Mutations in a nanobody directed at a head-tail joining protein

The target is the head-tail joining protein of Endozoicomonas gorgoniicola, or possibly one domain of it: MQDELNDLHQQVLATFGQPVSITQDNYSFETTGIISRELAATGFNDNVLQPVTVISLDRTLSVKRGCLIESGGQRWVIDRPLKDDGHLIVWNLHEDRS

The starting binder is a nanobody of 119 residues: EVQLLESGGGLVQPGGSLRLSCAASGRTSSISIMAWFRQAPGKERELVSEIKPFGDTNYADSVKGRFTISRDNSKNTLYLQMNSLKPEDTAVYYCNAITLAFLGKSQYWGQGTLVTVSS

Backbone model:
Amino acid sequence: MQDELNDLHQQVLATFGQPVSITQDNYSFETTGIISRELAATGFNDNVLQPVTVISLDRTLSVKRGCLIESGGQRWVIDRPLKDDGHLIVWNLHEDRS
Amino acid sequence: EVQLLESGGGLVQPGGSLRLSCAASGRTSSISIMAWFRQAPGKERELVSEIKPFGDTNYADSVKGRFTISRDNSKNTLYLQMNSLKPEDTAVYYCNAITLAFLGKSQYWGQGTLVTVSS
């Protein structure tokens, strides 16, 4: 059961995703992520949806706030998770200004 | 396609230590979880320990405090430091890797390395 659901989510990643590099400390890991702009509520006292850039990643990666995302010459930093369906986690991204 | 090759098994007395290695080769940049499993004669293969790409670890209760999993990403090598070994740790230990590449998720196994803990 879980393997079949994982196969479906891997097909979604393969269909809609793009190659990404995820870096924490001195280690880079290459995988697939879906980068998009979505409307999201960003906190406990924020009742207004805002357009944000997000990345959907396999939940087993266990990425953390502060990880660097690179794809297509663009760079972002992982912020907080916005959604978790048990297979993919949607993370908020901020532009990397450094 | 990832190939995994274990080493470091052998015969050791109770209370002794061993360090297992698993060298990964091939398309290793998409390896996410690496793990050690073990299988004793007549038993099902069981998870011993796992390590995620950014260092989070998990251990079976039976080995917590005695075994330490680690990963050297520059050498694409997984390690298992086994201390305070007991006869019940006797098993074939298998390296396992999961890739999350663009074309999907794949799982790879090594051939195994035998650990015997006996007087």

All structures and binding outcomes here are computed predictions, and none comes from an experiment. Numbering is sequential along each chain, and residues belong to the binder unless marked as the target's.

The site spans several target strands and an adjoining helix and loop. From CDR1, Ser29 pairs its backbone with target Glu30. From CDR2, Phe54 lies among target Ile22, Gln24, Tyr27, Phe29 and Val63, while Asp56 forms a salt bridge with target Lys64. CDR3 reaches target Thr31, Thr32, Asp58 and Leu61, and framework Arg71 and Asn73 meet target Tyr27. Each variant is made from, and compared with, the best design so far, called the reference.

1. Changing leucine 100 to isoleucine, phenylalanine 102 to histidine and leucine 103 to phenylalanine is predicted to benefit binding. Ile100 preserves a backbone hydrogen bond to target Thr31 and contact with target Asp58 and Leu61. Residue 102 leaves target Thr32 for target Pro19, and residue 103 still has no steady partner. These contacts do not explain the gain. All three mutations enter the reference.

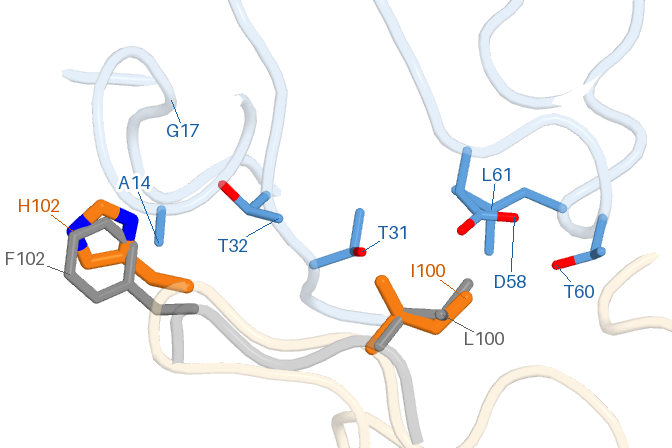
Leucine 100 to isoleucine and phenylalanine 102 to histidine, with old side chains gray, new ones orange and target residues, including Thr31, Thr32 and Leu61, blue. Throughout, dashed lines are the polar contacts of just the one model drawn; the description keeps to bonds found in a majority of the models.

2. For serine 32 to alanine with phenylalanine 54 to serine, the prediction is, in short, far worse. The variant cannot be placed reliably on the target. Ser32 only grazes the target in the reference, whereas Phe54 is well surrounded, so loss of the ring is the likelier cause, though the mutations are not tested apart.

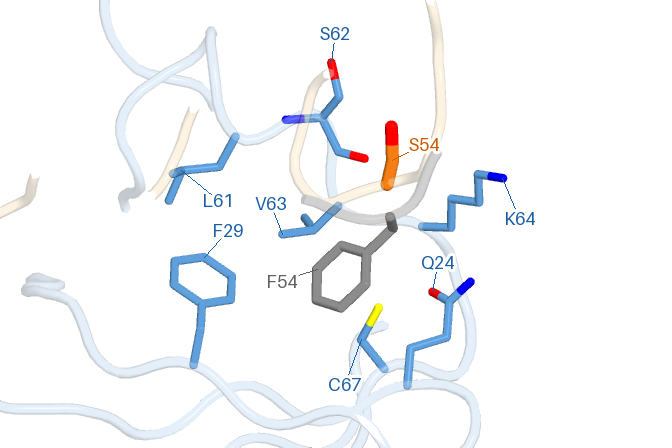
Phenylalanine 54 to serine, overlaid on the reference pose near target Gln24, Phe29 and Val63.

3. Against the reference, the variant with isoleucine 31 to asparagine, isoleucine 33 to tyrosine and proline 53 to tyrosine ranks far lower for predicted binding. No dependable complex emerges. In the reference, Ile31 brushes target Tyr27 and Phe29, Ile33 rests on target Thr60, and Pro53 meets target Phe29. The tyrosines may be too bulky, and removing proline may loosen CDR2.

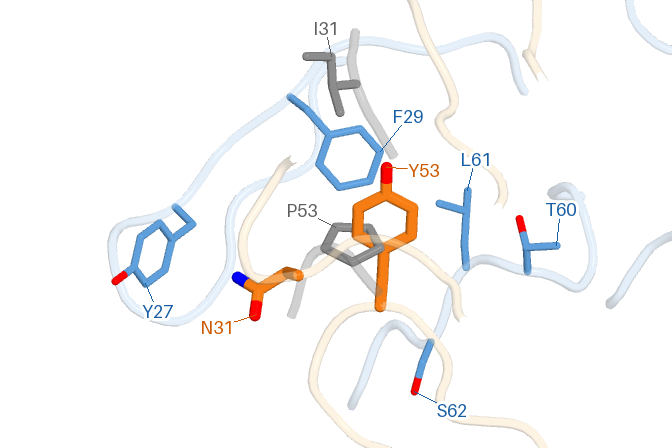
Proline 53 to tyrosine and isoleucine 31 to asparagine, near target Tyr27, Phe29 and Leu61.

4. The computed binding call for serine 29 to tryptophan with lysine 105 to glutamine is a large loss. The binding geometry becomes uncertain. Neutral glutamine cannot reproduce the reference's salt bridge from Lys105 to target Asp58, and a bulky indole might disturb backbone pairing with target Glu30.

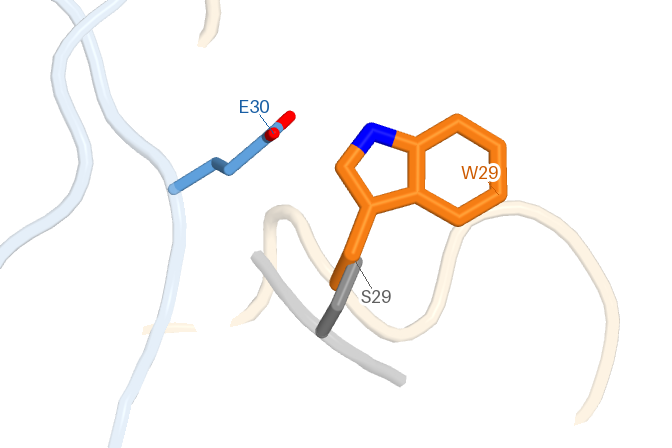
Serine 29 to tryptophan, beside target Glu30.

5. Changing isoleucine 31 to leucine, proline 53 to tyrosine and phenylalanine 54 to isoleucine is predicted to be very harmful. The model finds no convincing arrangement. All three original residues adjoin target Phe29, so one patch is reshaped from several sides. Isoleucine keeps position 54 hydrophobic, but its branched shape may substitute poorly for a flat ring.

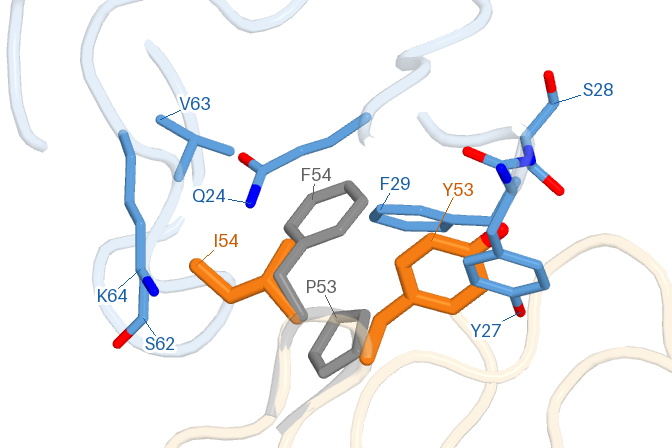
Phenylalanine 54 to isoleucine and proline 53 to tyrosine, overlaid on the reference pose near target Tyr27, Phe29 and Val63.

6. For alanine 101 to leucine, the prediction in a word is better. Alanine scarcely reaches target Thr32, while leucine lies against target Thr31. Ile100 also gains a main-chain hydrogen bond with target Thr32, and Phe54 adds contact with target Thr23. The longer nonpolar side chain plausibly helps seat CDR3 along the strand. Leu101 is carried forward.

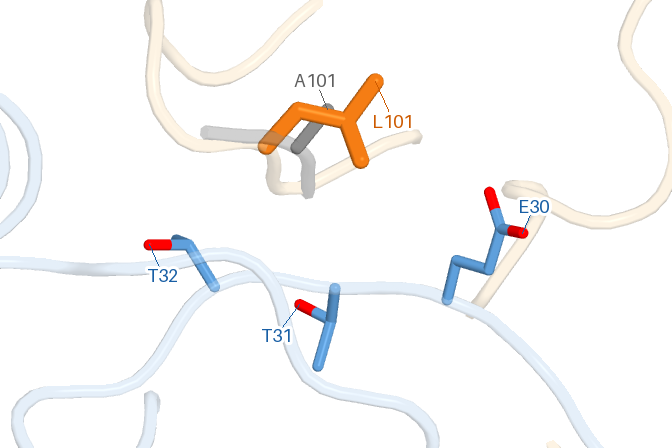
Alanine 101 to leucine, beside target Glu30, Thr31 and Thr32.

7. The variant with phenylalanine 54 to glutamate and aspartate 56 to asparagine ranks far below the reference for modelled binding. Its placement is unresolved. Glutamate would bring charge into a largely nonpolar patch, and asparagine removes the charge that pairs with target Lys64. Either could be costly.

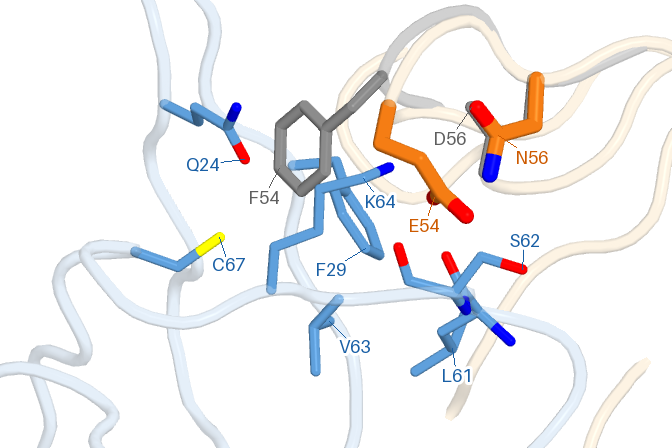
Phenylalanine 54 to glutamate and aspartate 56 to asparagine, overlaid on the reference pose near target Phe29, Val63 and Lys64.

8. The call for lysine 52 to isoleucine, isoleucine 100 to alanine and histidine 102 to phenylalanine is a large predicted loss. No trustworthy structure results. Isoleucine cannot supply lysine's side-chain hydrogen bond to target Ser62, and alanine offers less surface to target Asp58 and Leu61. His102 has only glancing contacts to lose.

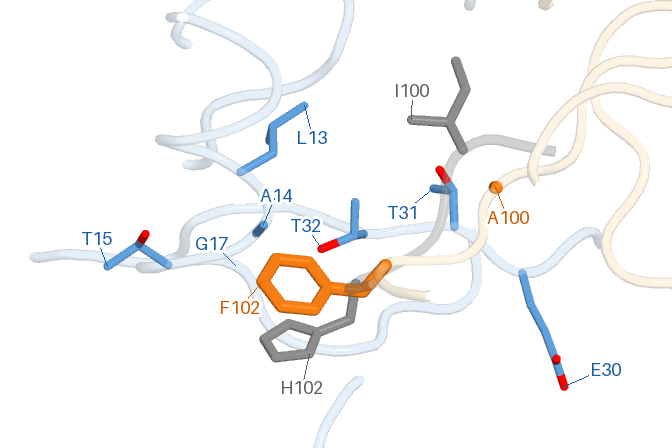
Isoleucine 100 to alanine and histidine 102 to phenylalanine, overlaid on the reference pose near target Ala14, Thr31 and Thr32.

9. Changing histidine 102 to tyrosine and glycine 104 to serine is expected to harm binding greatly. Yet Tyr102 replaces faint contacts with packing against target Pro19 and a backbone hydrogen bond to target Thr32, and Phe103 reaches target Ala14. Ser104, like glycine, only skims target Gln10. The contacts leave the loss unexplained.

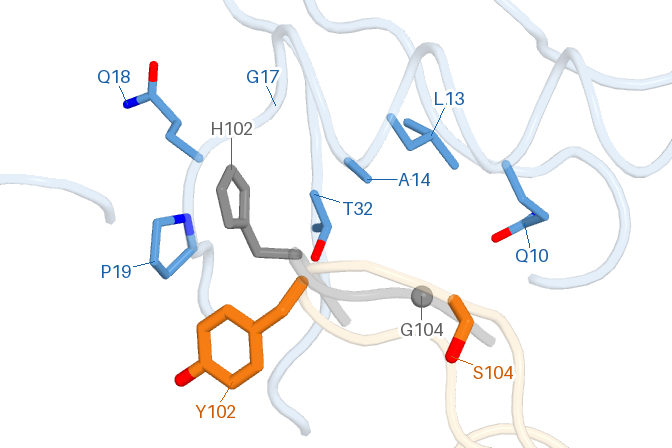
Histidine 102 to tyrosine and glycine 104 to serine, near target Gln10, Pro19 and Thr32.

10. For serine 30 to isoleucine with glycine 104 to arginine, the one-word prediction is better. As before, residue 30 merely brushes target Glu30 and residue 104 target Gln10. Elsewhere, Phe103 gains contact with target Leu13, Ser29 adds a hydrogen bond to target Glu30, and Lys105 leaves target Gln10. Backbone bonding to target Thr32 passes from Ile100 to His102. The benefit may therefore be indirect, arising as the loops resettle. Both mutations are kept.

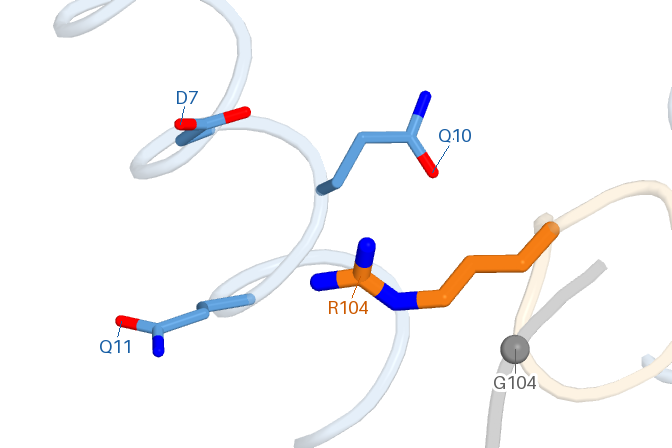
Glycine 104 to arginine, near target Asp7, Gln10 and Gln11.

11. Compared with the new reference, isoleucine 100 to proline with leucine 101 to isoleucine ranks far lower for predicted binding. The variant finds no clear docking position. Both original residues engage target Thr31. Proline lacks an amide hydrogen and restricts the backbone, while isoleucine branches closer to the backbone than leucine does, so either may spoil the fit along this strand.

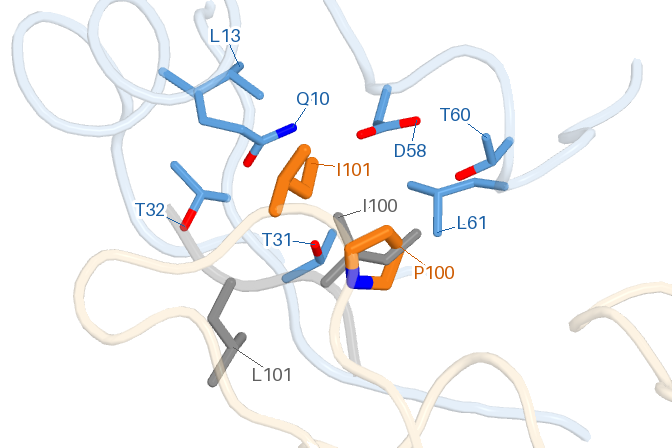
Isoleucine 100 to proline and leucine 101 to isoleucine, near target Thr31, Thr32 and Asp58.

12. The modelled outcome of serine 32 to aspartate with phenylalanine 103 to isoleucine is a large loss. The complex is too uncertain to interpret. In the reference, Ser32 lies against target Phe29, a poor partner for a carboxylate. Phe103 now covers target Leu13, Thr32, Gly33, Ile34 and Leu88, a mostly nonpolar surface that isoleucine may fail to span.

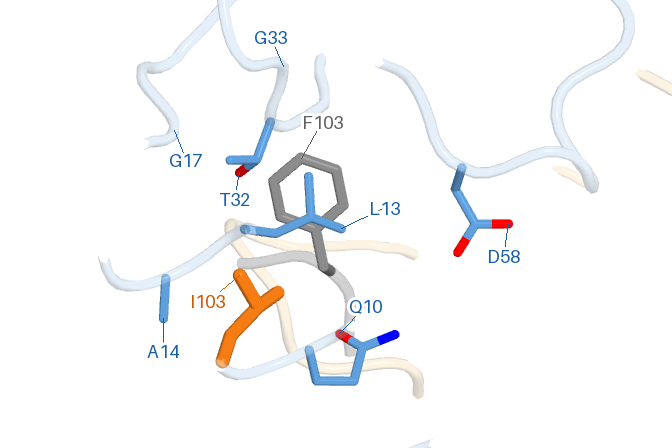
Phenylalanine 103 to isoleucine, near target Leu13, Thr32 and Gly33.

13. Changing serine 32 to isoleucine, isoleucine 100 to serine and phenylalanine 103 to arginine is predicted to be severely harmful. No binding mode is well supported. Possible causes include crowding at target Phe29, lost nonpolar contact with target Leu61, and a charge placed against target Ile34 and Leu88.

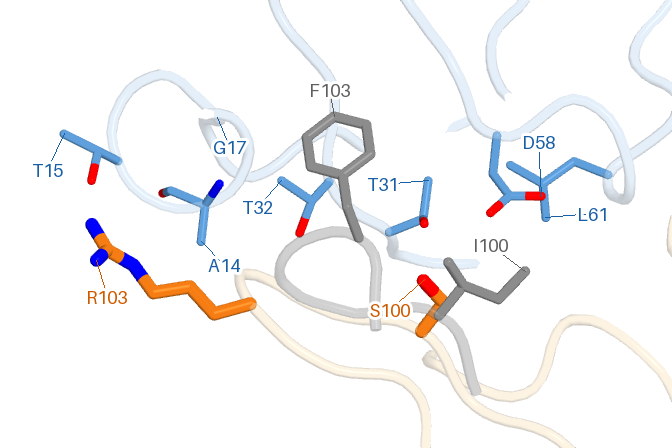
Phenylalanine 103 to arginine and isoleucine 100 to serine, overlaid on the reference pose near target Thr32, Asp58 and Leu61.

14. Summed up briefly, isoleucine 33 to threonine with phenylalanine 103 to leucine is predicted to be far worse. Thr33 retains only a light touch on target Thr60, Leu103 gives up target Gly33, and Leu101 slips from target Thr31. Lys105 regains its salt bridge with target Asp58, which apparently cannot offset the thinner packing.

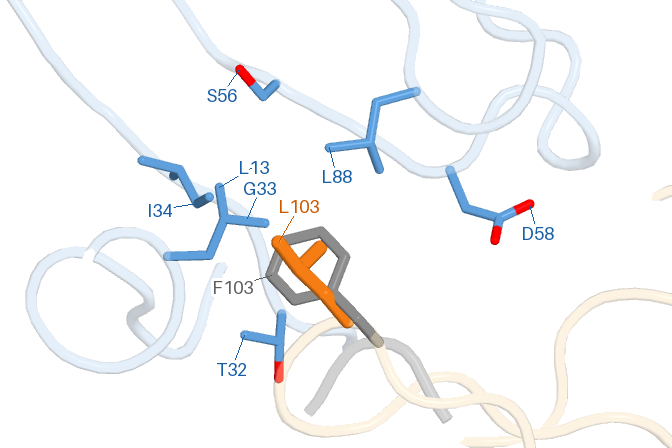
Phenylalanine 103 to leucine, near target Leu13, Gly33, Ile34 and Leu88.

15. The variant with lysine 52 to tyrosine and proline 53 to glutamine ranks far beneath the reference in computed binding. Tyr52 rests on target Ser62 but lacks lysine's hydrogen bonds to that residue and to the backbone of target Thr60. Gln53 still meets target Phe29. Ile31 and Arg71 lose hydrogen bonds to target Tyr27, and Ile33 leaves target Thr60, suggesting a disturbance that spreads beyond CDR2.

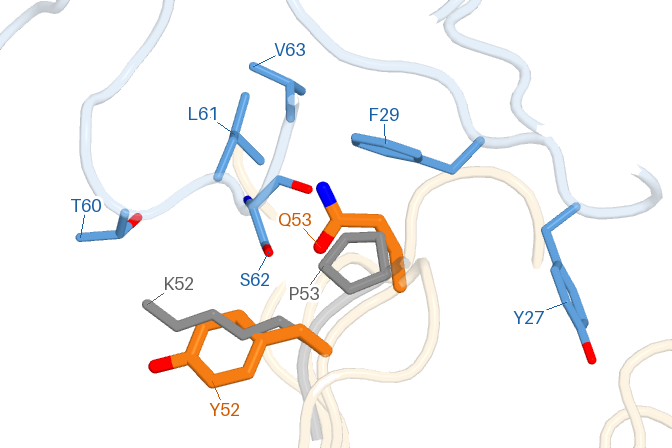
Proline 53 to glutamine and lysine 52 to tyrosine, near target Phe29, Thr60 and Ser62.

16. The binding call for phenylalanine 103 to leucine alone is a large predicted loss. Leucine keeps target Ile34 and Leu88 but loses target Leu13, Thr32 and Gly33, and Ser29 drops a hydrogen bond to target Glu30. A backbone bond from Ile100 to target Thr32 and a salt bridge from Lys105 to target Asp58 do not compensate. This variant isolates position 103, where the breadth of the ring seems to matter beyond simple hydrophobicity.

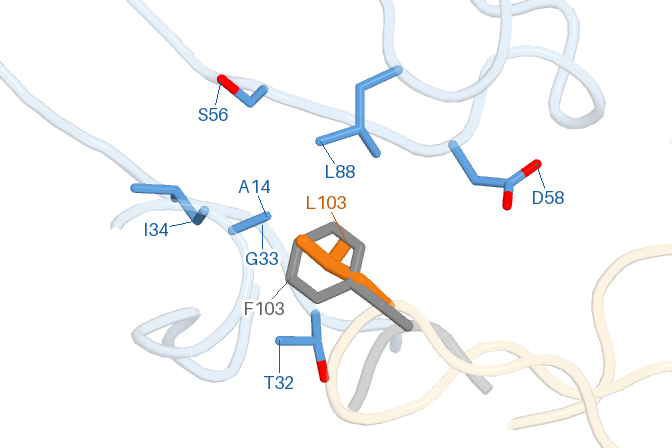
Phenylalanine 103 to leucine, near target Thr32, Gly33, Ile34 and Leu88.

17. Changing phenylalanine 54 to histidine is predicted to harm binding. Histidine touches target Gln24 and Lys64 and hydrogen-bonds to the backbone of target Ser62, but abandons target Ile22, Thr23, Tyr27, Phe29, Val63 and Cys67. Pro53 and Arg71 gain packing against target Tyr27, while Lys52 loses its bond to target Thr60. The smaller, more polar ring appears less suited to this patch.

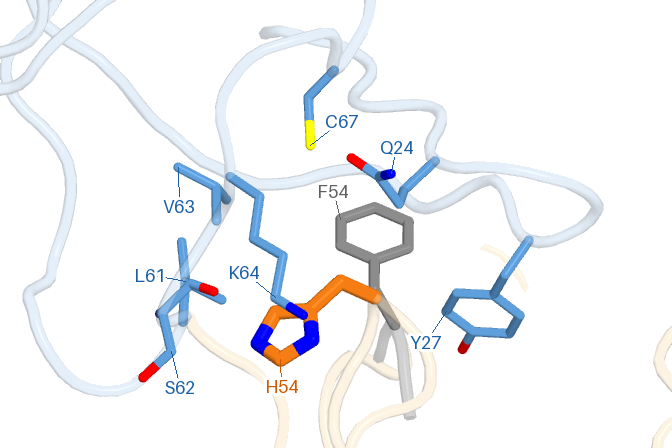
Phenylalanine 54 to histidine, near target Gln24, Ser62 and Lys64.

18. For serine 32 to alanine with histidine 102 to lysine, the prediction is, in a word, better. Ala32 keeps contact with target Phe29, whose ring may prefer a methyl group to a hydroxyl. Lys102 retains the backbone hydrogen bond to target Thr32 and adds packing against target Ala14, plausibly through its methylene groups. Neither can be credited alone, and both are kept.

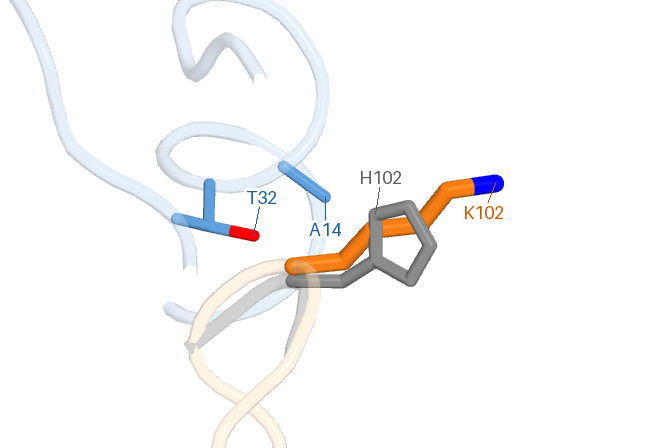
Histidine 102 to lysine, near target Ala14 and Thr32.

The best design is variant 18, which carries Ile30, Ala32, Ile100, Leu101, Lys102, Phe103 and Arg104. Its interface is modelled with confidence, and its predicted binding is far better than that of the starting nanobody.

Final sequence: EVQLLESGGGLVQPGGSLRLSCAASGRTSIIAIMAWFRQAPGKERELVSEIKPFGDTNYADSVKGRFTISRDNSKNTLYLQMNSLKPEDTAVYYCNAITILKFRKSQYWGQGTLVTVSS

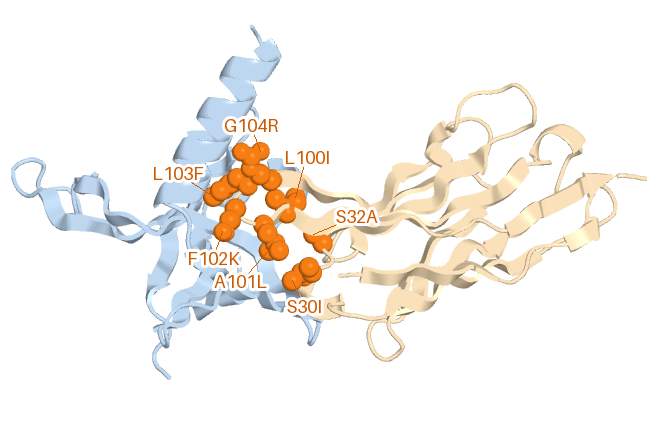
The final complex, with the target pale blue, the binder pale orange and side chains that differ from the start as orange spheres.

For this target, the predictions favor a phenylalanine on each of two largely nonpolar patches: Phe54 among target Ile22, Phe29 and Val63, and Phe103 across target Leu13, Gly33, Ile34 and Leu88. They also favor leucine over alanine at 101, against target Thr31. Single mutations support these three choices.

The other preferences are less certain because they rest on combined mutations. The favored design has a small, uncharged residue at 32, isoleucine at 33 and 100, and proline at 53. Lys52 supplies hydrogen bonds to target Thr60 and Ser62, Asp56 pairs with target Lys64, and the CDR1 and CDR3 backbones bond along target Glu30 to Thr32. Positions 30, 102 and 104 allow some change, although Tyr102 with Ser104 fares badly. The predictions argue against making either phenylalanine smaller, polar or charged, adding bulk or charge beside target Phe29, and placing proline or a small residue at 100.